Questions and answers on an antibody Fv against a non-specific lipid-transfer protein

The target is a non-specific lipid-transfer protein from Papaveroideae, the poppy subfamily; the sequence shown may be one domain of it.

Target: MAAPPSCNTVLNDLSPCLSYLSDKDPINLSTSCCHGIKELDKVVLEKKDRVTVCECIKSVLPEIGTIDNSRVQILLTKCGTKHKFLPRISSNMNCTK

Starting antibody Fv, each chain numbered sequentially from its first residue: VH: QVQLVQSGAEVKKPGASVKVSCKASGYTFTRFSTHWVRQAPGQGLEYMGWIDPDNGNTNYAQKFQGRVTMTRDTSISTVYMEVRRLRSDDTAVYYCATPGLTLSVWGQGTLVTVSS VL: DIVMTQSPSSLSASVGDRVTITCRASQNIREYLHWYQHEPGKAPKLLIYAASSLKGGVTSRFSGSGSGTDFTLTISTLQPEDFATYYCLQNYNNIFTFGGGTKVDIK

The two are predicted to dock like this:
Amino acid sequence: MAAPPSCNTVLNDLSPCLSYLSDKDPINLSTSCCHGIKELDKVVLEKKDRVTVCECIKSVLPEIGTIDNSRVQILLTKCGTKHKFLPRISSNMNCTK
Amino acid sequence: QVQLVQSGAEVKKPGASVKVSCKASGYTFTRFSTHWVRQAPGQGLEYMGWIDPDNGNTNYAQKFQGRVTMTRDTSISTVYMEVRRLRSDDTAVYYCATPGLTLSVWGQGTLVTVSS
Amino acid sequence: DIVMTQSPSSLSASVGDRVTITCRASQNIREYLHWYQHEPGKAPKLLIYAASSLKGGVTSRFSGSGSGTDFTLTISTLQPEDFATYYCLQNYNNIFTFGGGTKVDIK
Repeated sequence: MAAPPSCNTVLNDLSPCLSYLSDKDPINLSTSCCHGIKELDKVVLEKKDRVTVCECIKSVLPEIGTIDNSRVQILLTKCGTKHKFLPRISSNMNCTK
Repeated sequence: QVQLVQSGAEVKKPGASVKVSCKASGYTFTRFSTHWVRQAPGQGLEYMGWIDPDNGNTNYAQKFQGRVTMTRDTSISTVYMEVRRLRSDDTAVYYCATPGLTLSVWGQGTLVTVSS
Repeated sequence: DIVMTQSPSSLSASVGDRVTITCRASQNIREYLHWYQHEPGKAPKLLIYAASSLKGGVTSRFSGSGSGTDFTLTISTLQPEDFATYYCLQNYNNIFTFGGGTKVDIK
């Protein structure tokens, strides 16, 4: 029975993207970021997987500070993935929606 | 307020085993792996391995294969790390840690002393 | 296994100095390189993640650079609280390896 990805895996794949998502000035979207996004796209298949990704991001939010949600929403398109598996990110977000 | 609280210091003889506990709070225990790192006196940080508390799967660094066992009890949000056939060079402070971005939250450390 | 070679193993510096520390990986680890500060009697503290990203709450005197195999941690203006041992950690493909550490001592 397939389990959702661990937060270790999710955050390892997403970590190259976090500076892009949190920087007030635009920086180049790295190839490592898009590689990680494509790897996550392969394993985020069901709602429970999206919930896991959401919870993992929520856990690191205090460490990275402010997130630019406009960049979150377009990141998946910029990296050429087919689904939106990244949520709108805030300190009080409910990952079960 | 993610917190990892470890069991107290231990003194053991060579050939014995030690089991260190790490109790987690402030996060969903089964969603995050627990990692173990040690530091022997005068030495650097040494990575030991991780456990996935959701399914119990483990990955041990090659140096520790065959001597280390990690387990968990999800009912009390606790991970255990056991080192068997202790040698004097296993004397170290043992830390549990959980990833935020990477190993971000650490326990207070557990001194294990192996002496005859 | 990926070997991390950290240099120097120790250095002496004065308050106000610029300090640089390097890690070299035995194979390409992309940007999966993180920097920690470790003071005796305390747990390690994450400073820099993903090669160059400053952890929230960490002073901007710390910066990281590099990708692939060669990585650098820089302390721009050394302060009294910065005398500690620094470690790189790689976690490429979910395999974790620390560098040997760099002890920064007061000159």

No laboratory binding data stand behind these pages: every structure and every effect described is computed.

In CDR-H3, heavy L101 lies against the target's V60, E63 and I64, and its backbone hydrogen-bonds to E63. What does the substitution L101Y do? Predicted affinity falls, so L101 stays. The model cannot place Y101 reliably against the target. A likely reason is size: the bulky aromatic ring may not fit where leucine did.

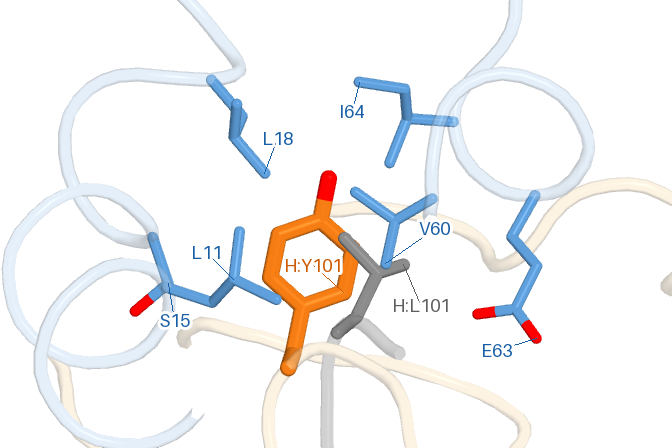
Heavy L101Y, with the old side chain in gray, the new one in orange and the target's L11, S15, L18, V60, E63 and I64 in blue. Dashes in these pictures mark polar contacts in a single prediction; the discussion ignores those that don't recur across predictions.

Heavy R31, in CDR-H1, rests against the target's C7 and pairs with it backbone to backbone. What happens with R31S? This variant ranks lower in the predictions, and R31 is kept. Yet S31 shows the same two contacts with C7, so the contacts do not explain the loss.

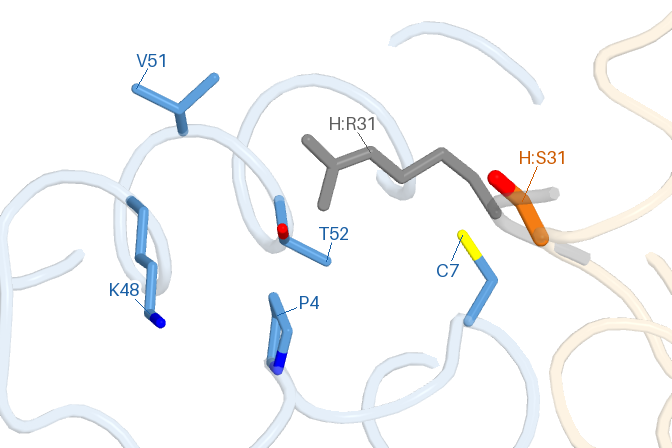
Heavy R31S, shown with the target's P4, C7, K48, V51 and T52.

Two substitutions now come together. Heavy S33, in CDR-H1, only grazes the target's N8, and light G56, in CDR-L2, shares a backbone-to-backbone hydrogen bond with E63. What do heavy S33N and light G56E do as a pair? The modelled interaction gets stronger, and both join the best design so far. The backbone of N33 now hydrogen-bonds to N8, and the residue lies against it. E56 keeps the backbone bond, touches E63 and G65, and forms a salt bridge with the target's K24. Opposite charges probably help there, but the pair was not tested apart.

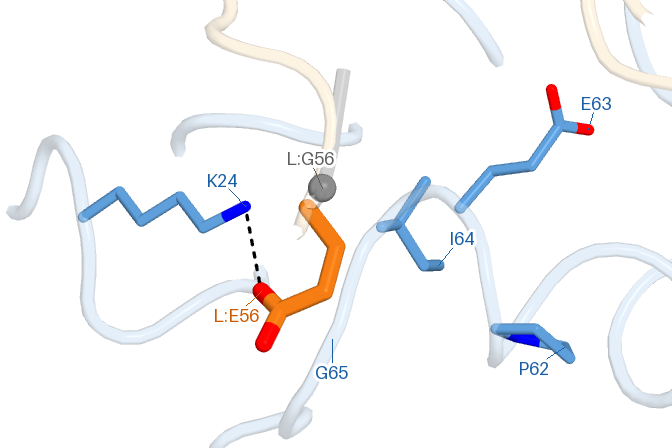
Light G56E, shown with the target's K24, P62, E63, I64 and G65.

Heavy G100 and S104 both sit in CDR-H3: G100 brushes the target's L11, V60 and E63, while S104 hydrogen-bonds to E63. Light E56 holds its salt bridge with K24 and its contacts with E63 and G65. What do heavy G100S, heavy S104Q and light E56D do together? The trio is expected to hurt, and none of it is kept. S100 gains hydrogen bonds to E63 and to the backbone of S59, and D56 keeps the salt bridge. However, Q104 only leans on E63, its hydrogen bond gone, and heavy L101 and light A50 lose contacts with I64 and S15. Which substitution costs most cannot be told.

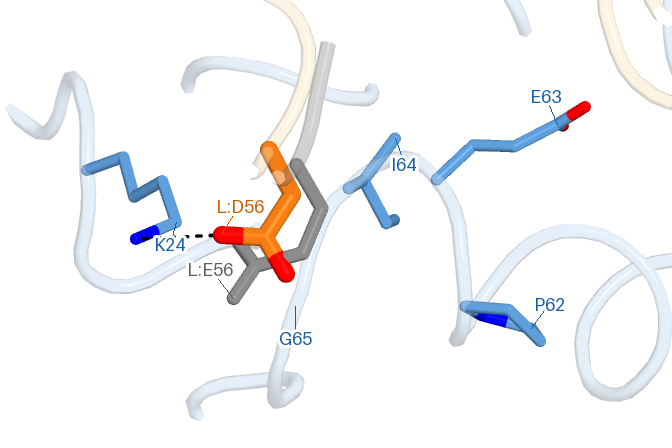
Light E56D, shown with the target's K24, P62, E63, I64 and G65.

Light K55, in CDR-L2, lies against the target's E63. What if it becomes tyrosine, K55Y? Predicted affinity falls, and K55 remains. Y55 still touches E63, and light N91 even gains a hydrogen bond to N12, but light Y49 loses its contact with I64. Tyrosine also lacks lysine's positive charge, which may matter beside an acidic residue.

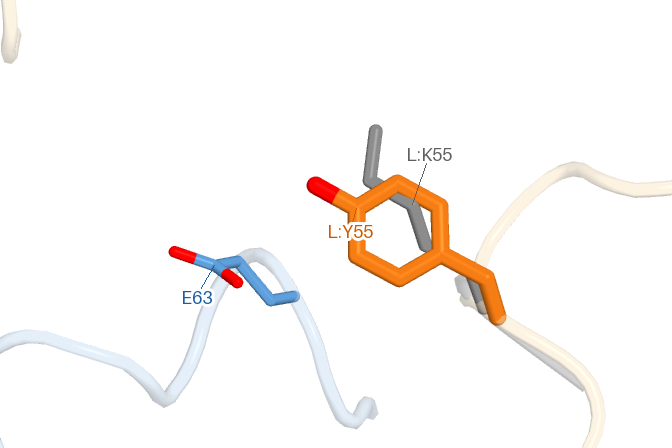
Light K55Y, shown with the target's E63.

The same light K55, still resting against E63, can instead be shortened to asparagine. What does K55N do? It is expected to hurt badly, and the best design so far is unchanged. N55 has no reliable placement in the model. Asparagine is probably too short to hold the contact with E63 that lysine makes.

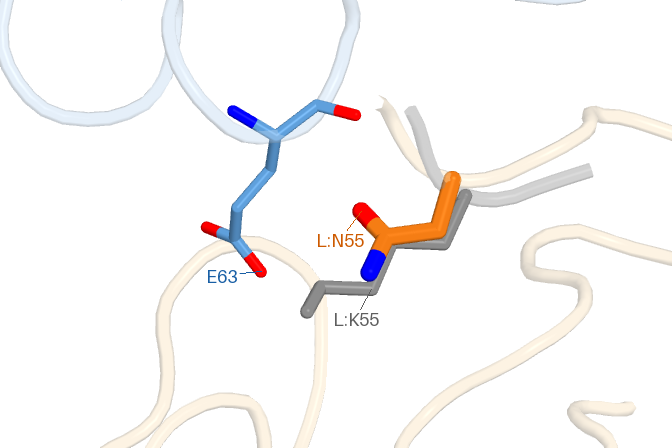
Light K55N, shown with the target's E63.

Light S52, also in CDR-L2, makes no lasting contact with the target. Does an acidic residue there, S52D, change anything? Predicted affinity stays about level, and S52 is retained. D52 merely skims the target's S19, and so slight a contact would be expected to add little.

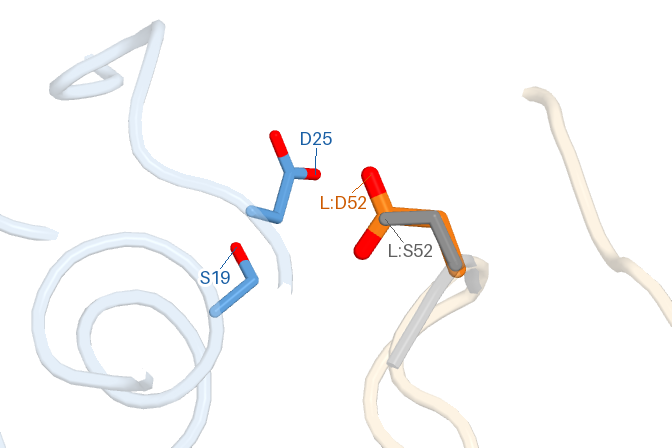
Light S52D, shown with the target's S19 and D25.

Now S52D returns in company. Light E31, in CDR-L1, hydrogen-bonds to the target's S32; S52 has no lasting contact; S53, in CDR-L2, grazes S19. What do light E31A, S52D and S53G do together? Predicted affinity rises, and all three are carried forward. A31 sits against P16 and its backbone hydrogen-bonds to S32, while D52 now hydrogen-bonds to S19 and touches I27. G53 still just grazes S19. Light N91 gains a hydrogen bond to N12, as light Y32 gives up its contacts there. Since S52D alone made no real difference, the gain seems to need its partners, but which one is unknown.

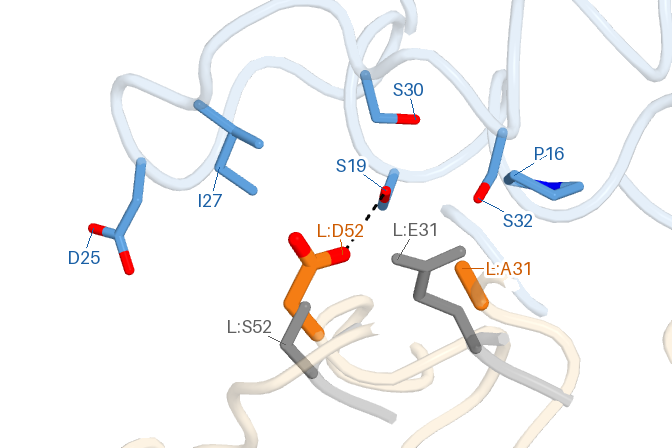
Light E31A and S52D, shown with the target's P16, S19, D25, I27, S30 and S32.

Light Y32, in CDR-L1, now lies against the target's P16, and light G53 brushes S19. What follows from light Y32N with G53T? The modelled interaction gets much weaker, and neither is kept. N32 loses P16 and only skims N12; T53 grazes S19 and K24. Heavy L101 also trades its contact with E63 for one with L11. Losing the aromatic ring beside proline is a plausible cause, though the two substitutions were not separated.

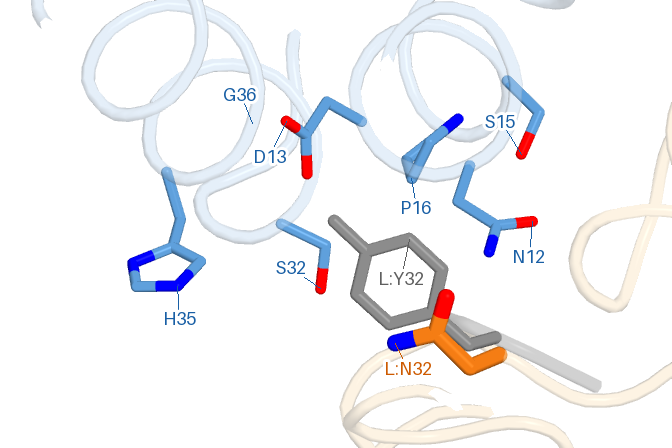
Light Y32N, shown with the target's N12, D13, S15, P16, S32, H35 and G36.

Light K55 still touches E63, but its surroundings have changed since tyrosine was tried there. What does K55Y do in this setting? This time it ranks about the same as the best design so far, and K55 stays. Y55 rests against E63 just as lysine does, which may be why little changes.

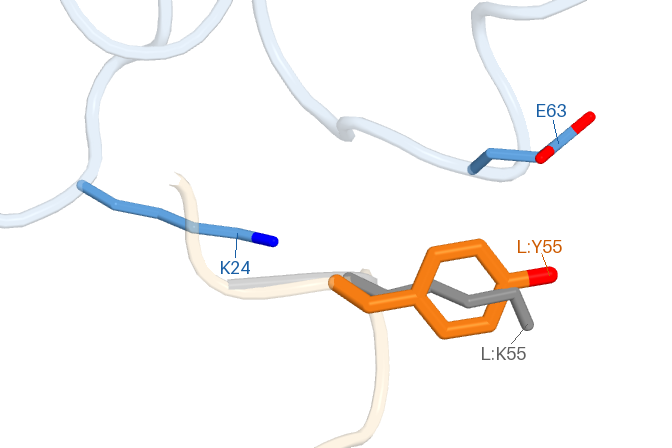
Light K55Y in the updated design, shown with the target's K24 and E63.

Heavy G100, in CDR-H3, has no side chain to offer and only grazes the target's L11, V60 and E63. What does a long, positively charged one do, as G100R? It is expected to help, and R100 enters the best design so far. Its side chain hydrogen-bonds to the backbone of S59, touches S59 and forms a salt bridge with E63. This outweighs the loss of heavy R31's backbone bond to C7. The charge pairing with E63 is the likely reason, and here the substitution stands alone.

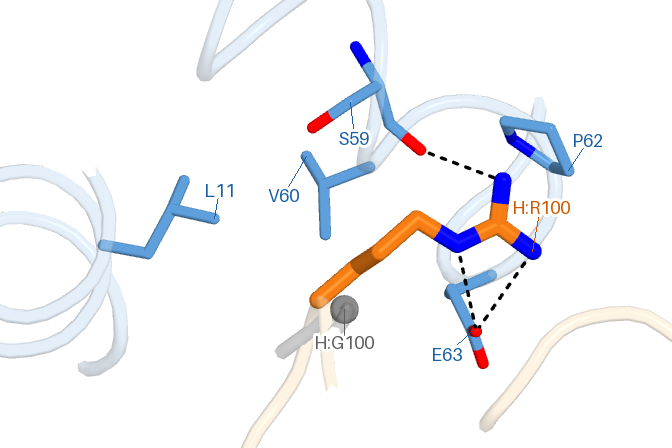
Heavy G100R, shown with the target's L11, S59, V60, P62 and E63.

Light Y49 belongs to the framework, yet it lies against the target's L18 and I64. What does Y49S do? Predicted affinity falls steeply, so Y49 is kept. The model finds no dependable position for S49. Serine is small and polar, and probably cannot replace a broad aromatic ring beside leucine and isoleucine.

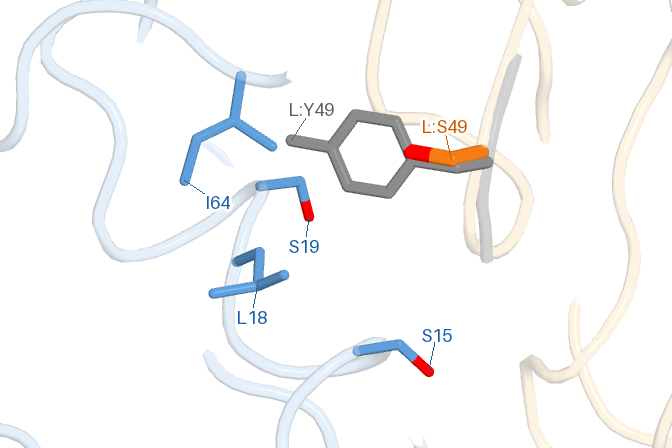
Light Y49S, the variant laid onto the earlier design's pose, shown with the target's S15, L18, S19 and I64.

Heavy L101 now touches V60 and E63. How does the aromatic but nonpolar L101F fare? It ranks far lower in the predictions, and L101 stays. Surprisingly, F101 touches more of the target: L11, L18, V60, E63 and I64. The contacts therefore do not explain the result, though a bulky ring may strain the fit, as it may have with tyrosine.

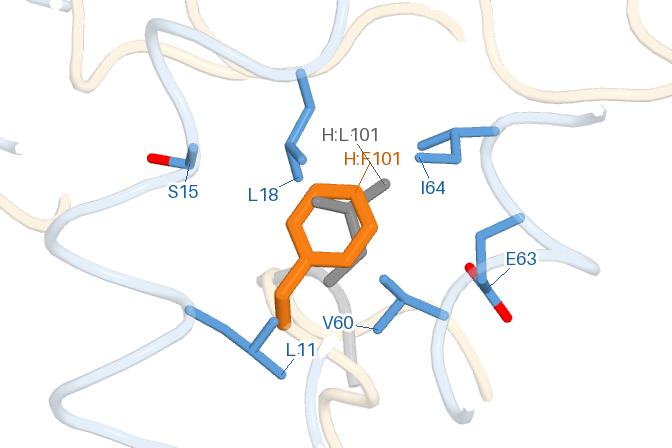
Heavy L101F, shown with the target's L11, S15, L18, V60, E63 and I64.

Light K55 now forms a salt bridge with E63 as well as lying against it. Can glutamine, long but uncharged, stand in through K55Q? The variant is expected to hurt, and lysine is retained. Q55 hydrogen-bonds to E63, but the salt bridge is gone, heavy L101 loses V60, and light E56 loses I64 and G65. The missing charge may be part of the cost, although uncharged Y55 once came out level.

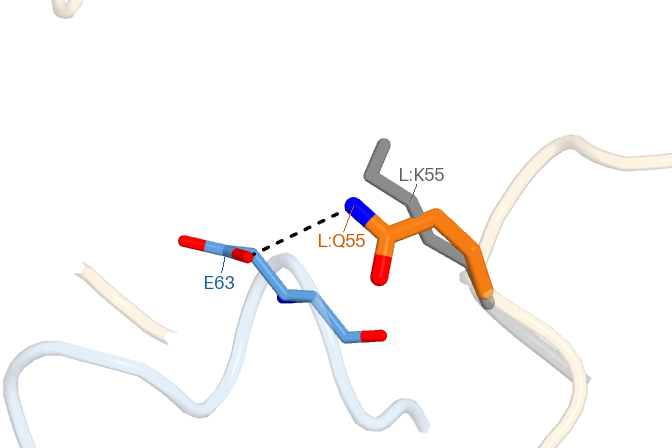
Light K55Q, shown with the target's E63.

Heavy P99, in CDR-H3, makes no lasting contact with the target. What does P99E do? Predicted affinity rises, and E99 is carried forward. It hydrogen-bonds to N8 and rests against it, a polar partnership that proline's side chain could not offer. Nearby, heavy F32 gains S59 and V60, and R100 adds a hydrogen bond to S59. Against that, heavy N33 loses its bond to N8, and light Y49 and E56 lose I64.

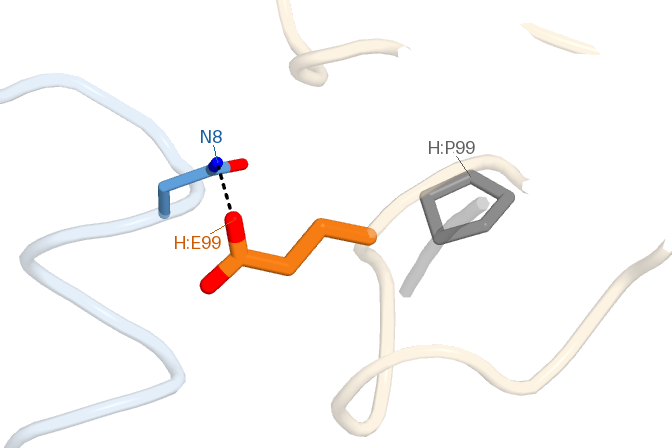
Heavy P99E, shown with the target's N8.

Heavy R100 now hydrogen-bonds to S59 and its backbone, touches V60 and E63, and holds the salt bridge with E63. Heavy S104 hydrogen-bonds to E63, and light A31 lies against P16. What do heavy R100Q, heavy S104H and light A31G do together? The modelled interaction gets far weaker, and all three are dropped. Q100 merely skims L11, S59 and V60. H104 keeps the bond to E63 and leans on it, while G31 keeps only a backbone hydrogen bond to S32. The lost charge at heavy 100 is a likely contributor, but the trio cannot be untangled.

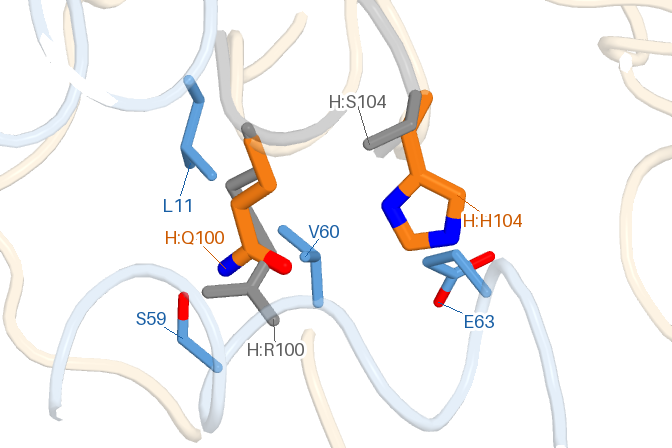
Heavy R100Q and S104H, shown with the target's L11, S59, V60 and E63.

Heavy R31 touches C7; its neighbour F32 lies against C7, L11, S59 and V60; light N91, in CDR-L3, hydrogen-bonds to N12. What do heavy R31I, heavy F32W and light N91H do together? Predicted affinity drops sharply, and the best design so far stands. I31 only grazes C7 and N8, W32 keeps C7 and L11 but loses S59 and V60, and H91 skims N12 without the hydrogen bond. Heavy R100 also loses contacts with S59, V60 and E63. The interface loosens in several places, so no single substitution can be blamed.

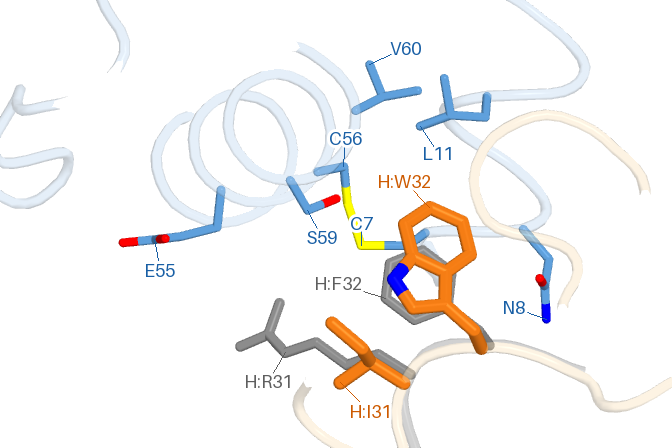
Heavy R31I and F32W, shown with the target's C7, N8, L11, E55, C56, S59 and V60.

The overall best is thus the variant that added heavy P99E. It also carries heavy S33N and G100R, and light E31A, S52D, S53G and G56E, and it ranks far higher than the starting design in the predictions.

Final design: VH: QVQLVQSGAEVKKPGASVKVSCKASGYTFTRFNTHWVRQAPGQGLEYMGWIDPDNGNTNYAQKFQGRVTMTRDTSISTVYMEVRRLRSDDTAVYYCATERLTLSVWGQGTLVTVSS VL: DIVMTQSPSSLSASVGDRVTITCRASQNIRAYLHWYQHEPGKAPKLLIYAADGLKEGVTSRFSGSGSGTDFTLTISTLQPEDFATYYCLQNYNNIFTFGGGTKVDIK

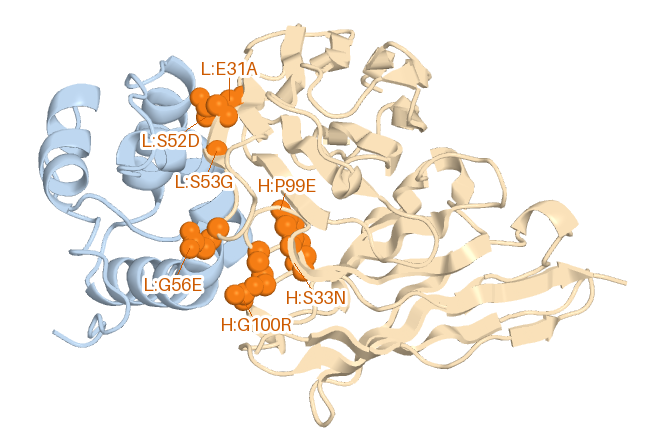
The whole final complex, with the target in pale blue, the binder in pale orange, and the side chains that differ from the start as orange spheres.

What does this target want from a binder? The predictions favor charge matched to charge around E63 and K24. Heavy 100 suits arginine, which reaches E63 and S59. Light 55 suits lysine: asparagine and glutamine are predicted to weaken binding, while tyrosine ranges from worse to level. Light 56 suits an acidic residue facing K24, though glutamate arrived with heavy S33N. Heavy 99 suits glutamate, which meets N8.

Beside the greasier surface, the predictions favor leucine at heavy 101, not tyrosine or phenylalanine, and tyrosine at light 49, not serine. Keeping tyrosine at light 32 and phenylalanine at heavy 32 also looks wise, but their replacements were tried only in combinations. Heavy R31 is best left alone, for reasons the contacts do not show. The light 31, 52 and 53 changes are best treated as a set. Above all, avoid trimming or neutralizing side chains that pair with E63, and do not assume that more contact means a better predicted binder.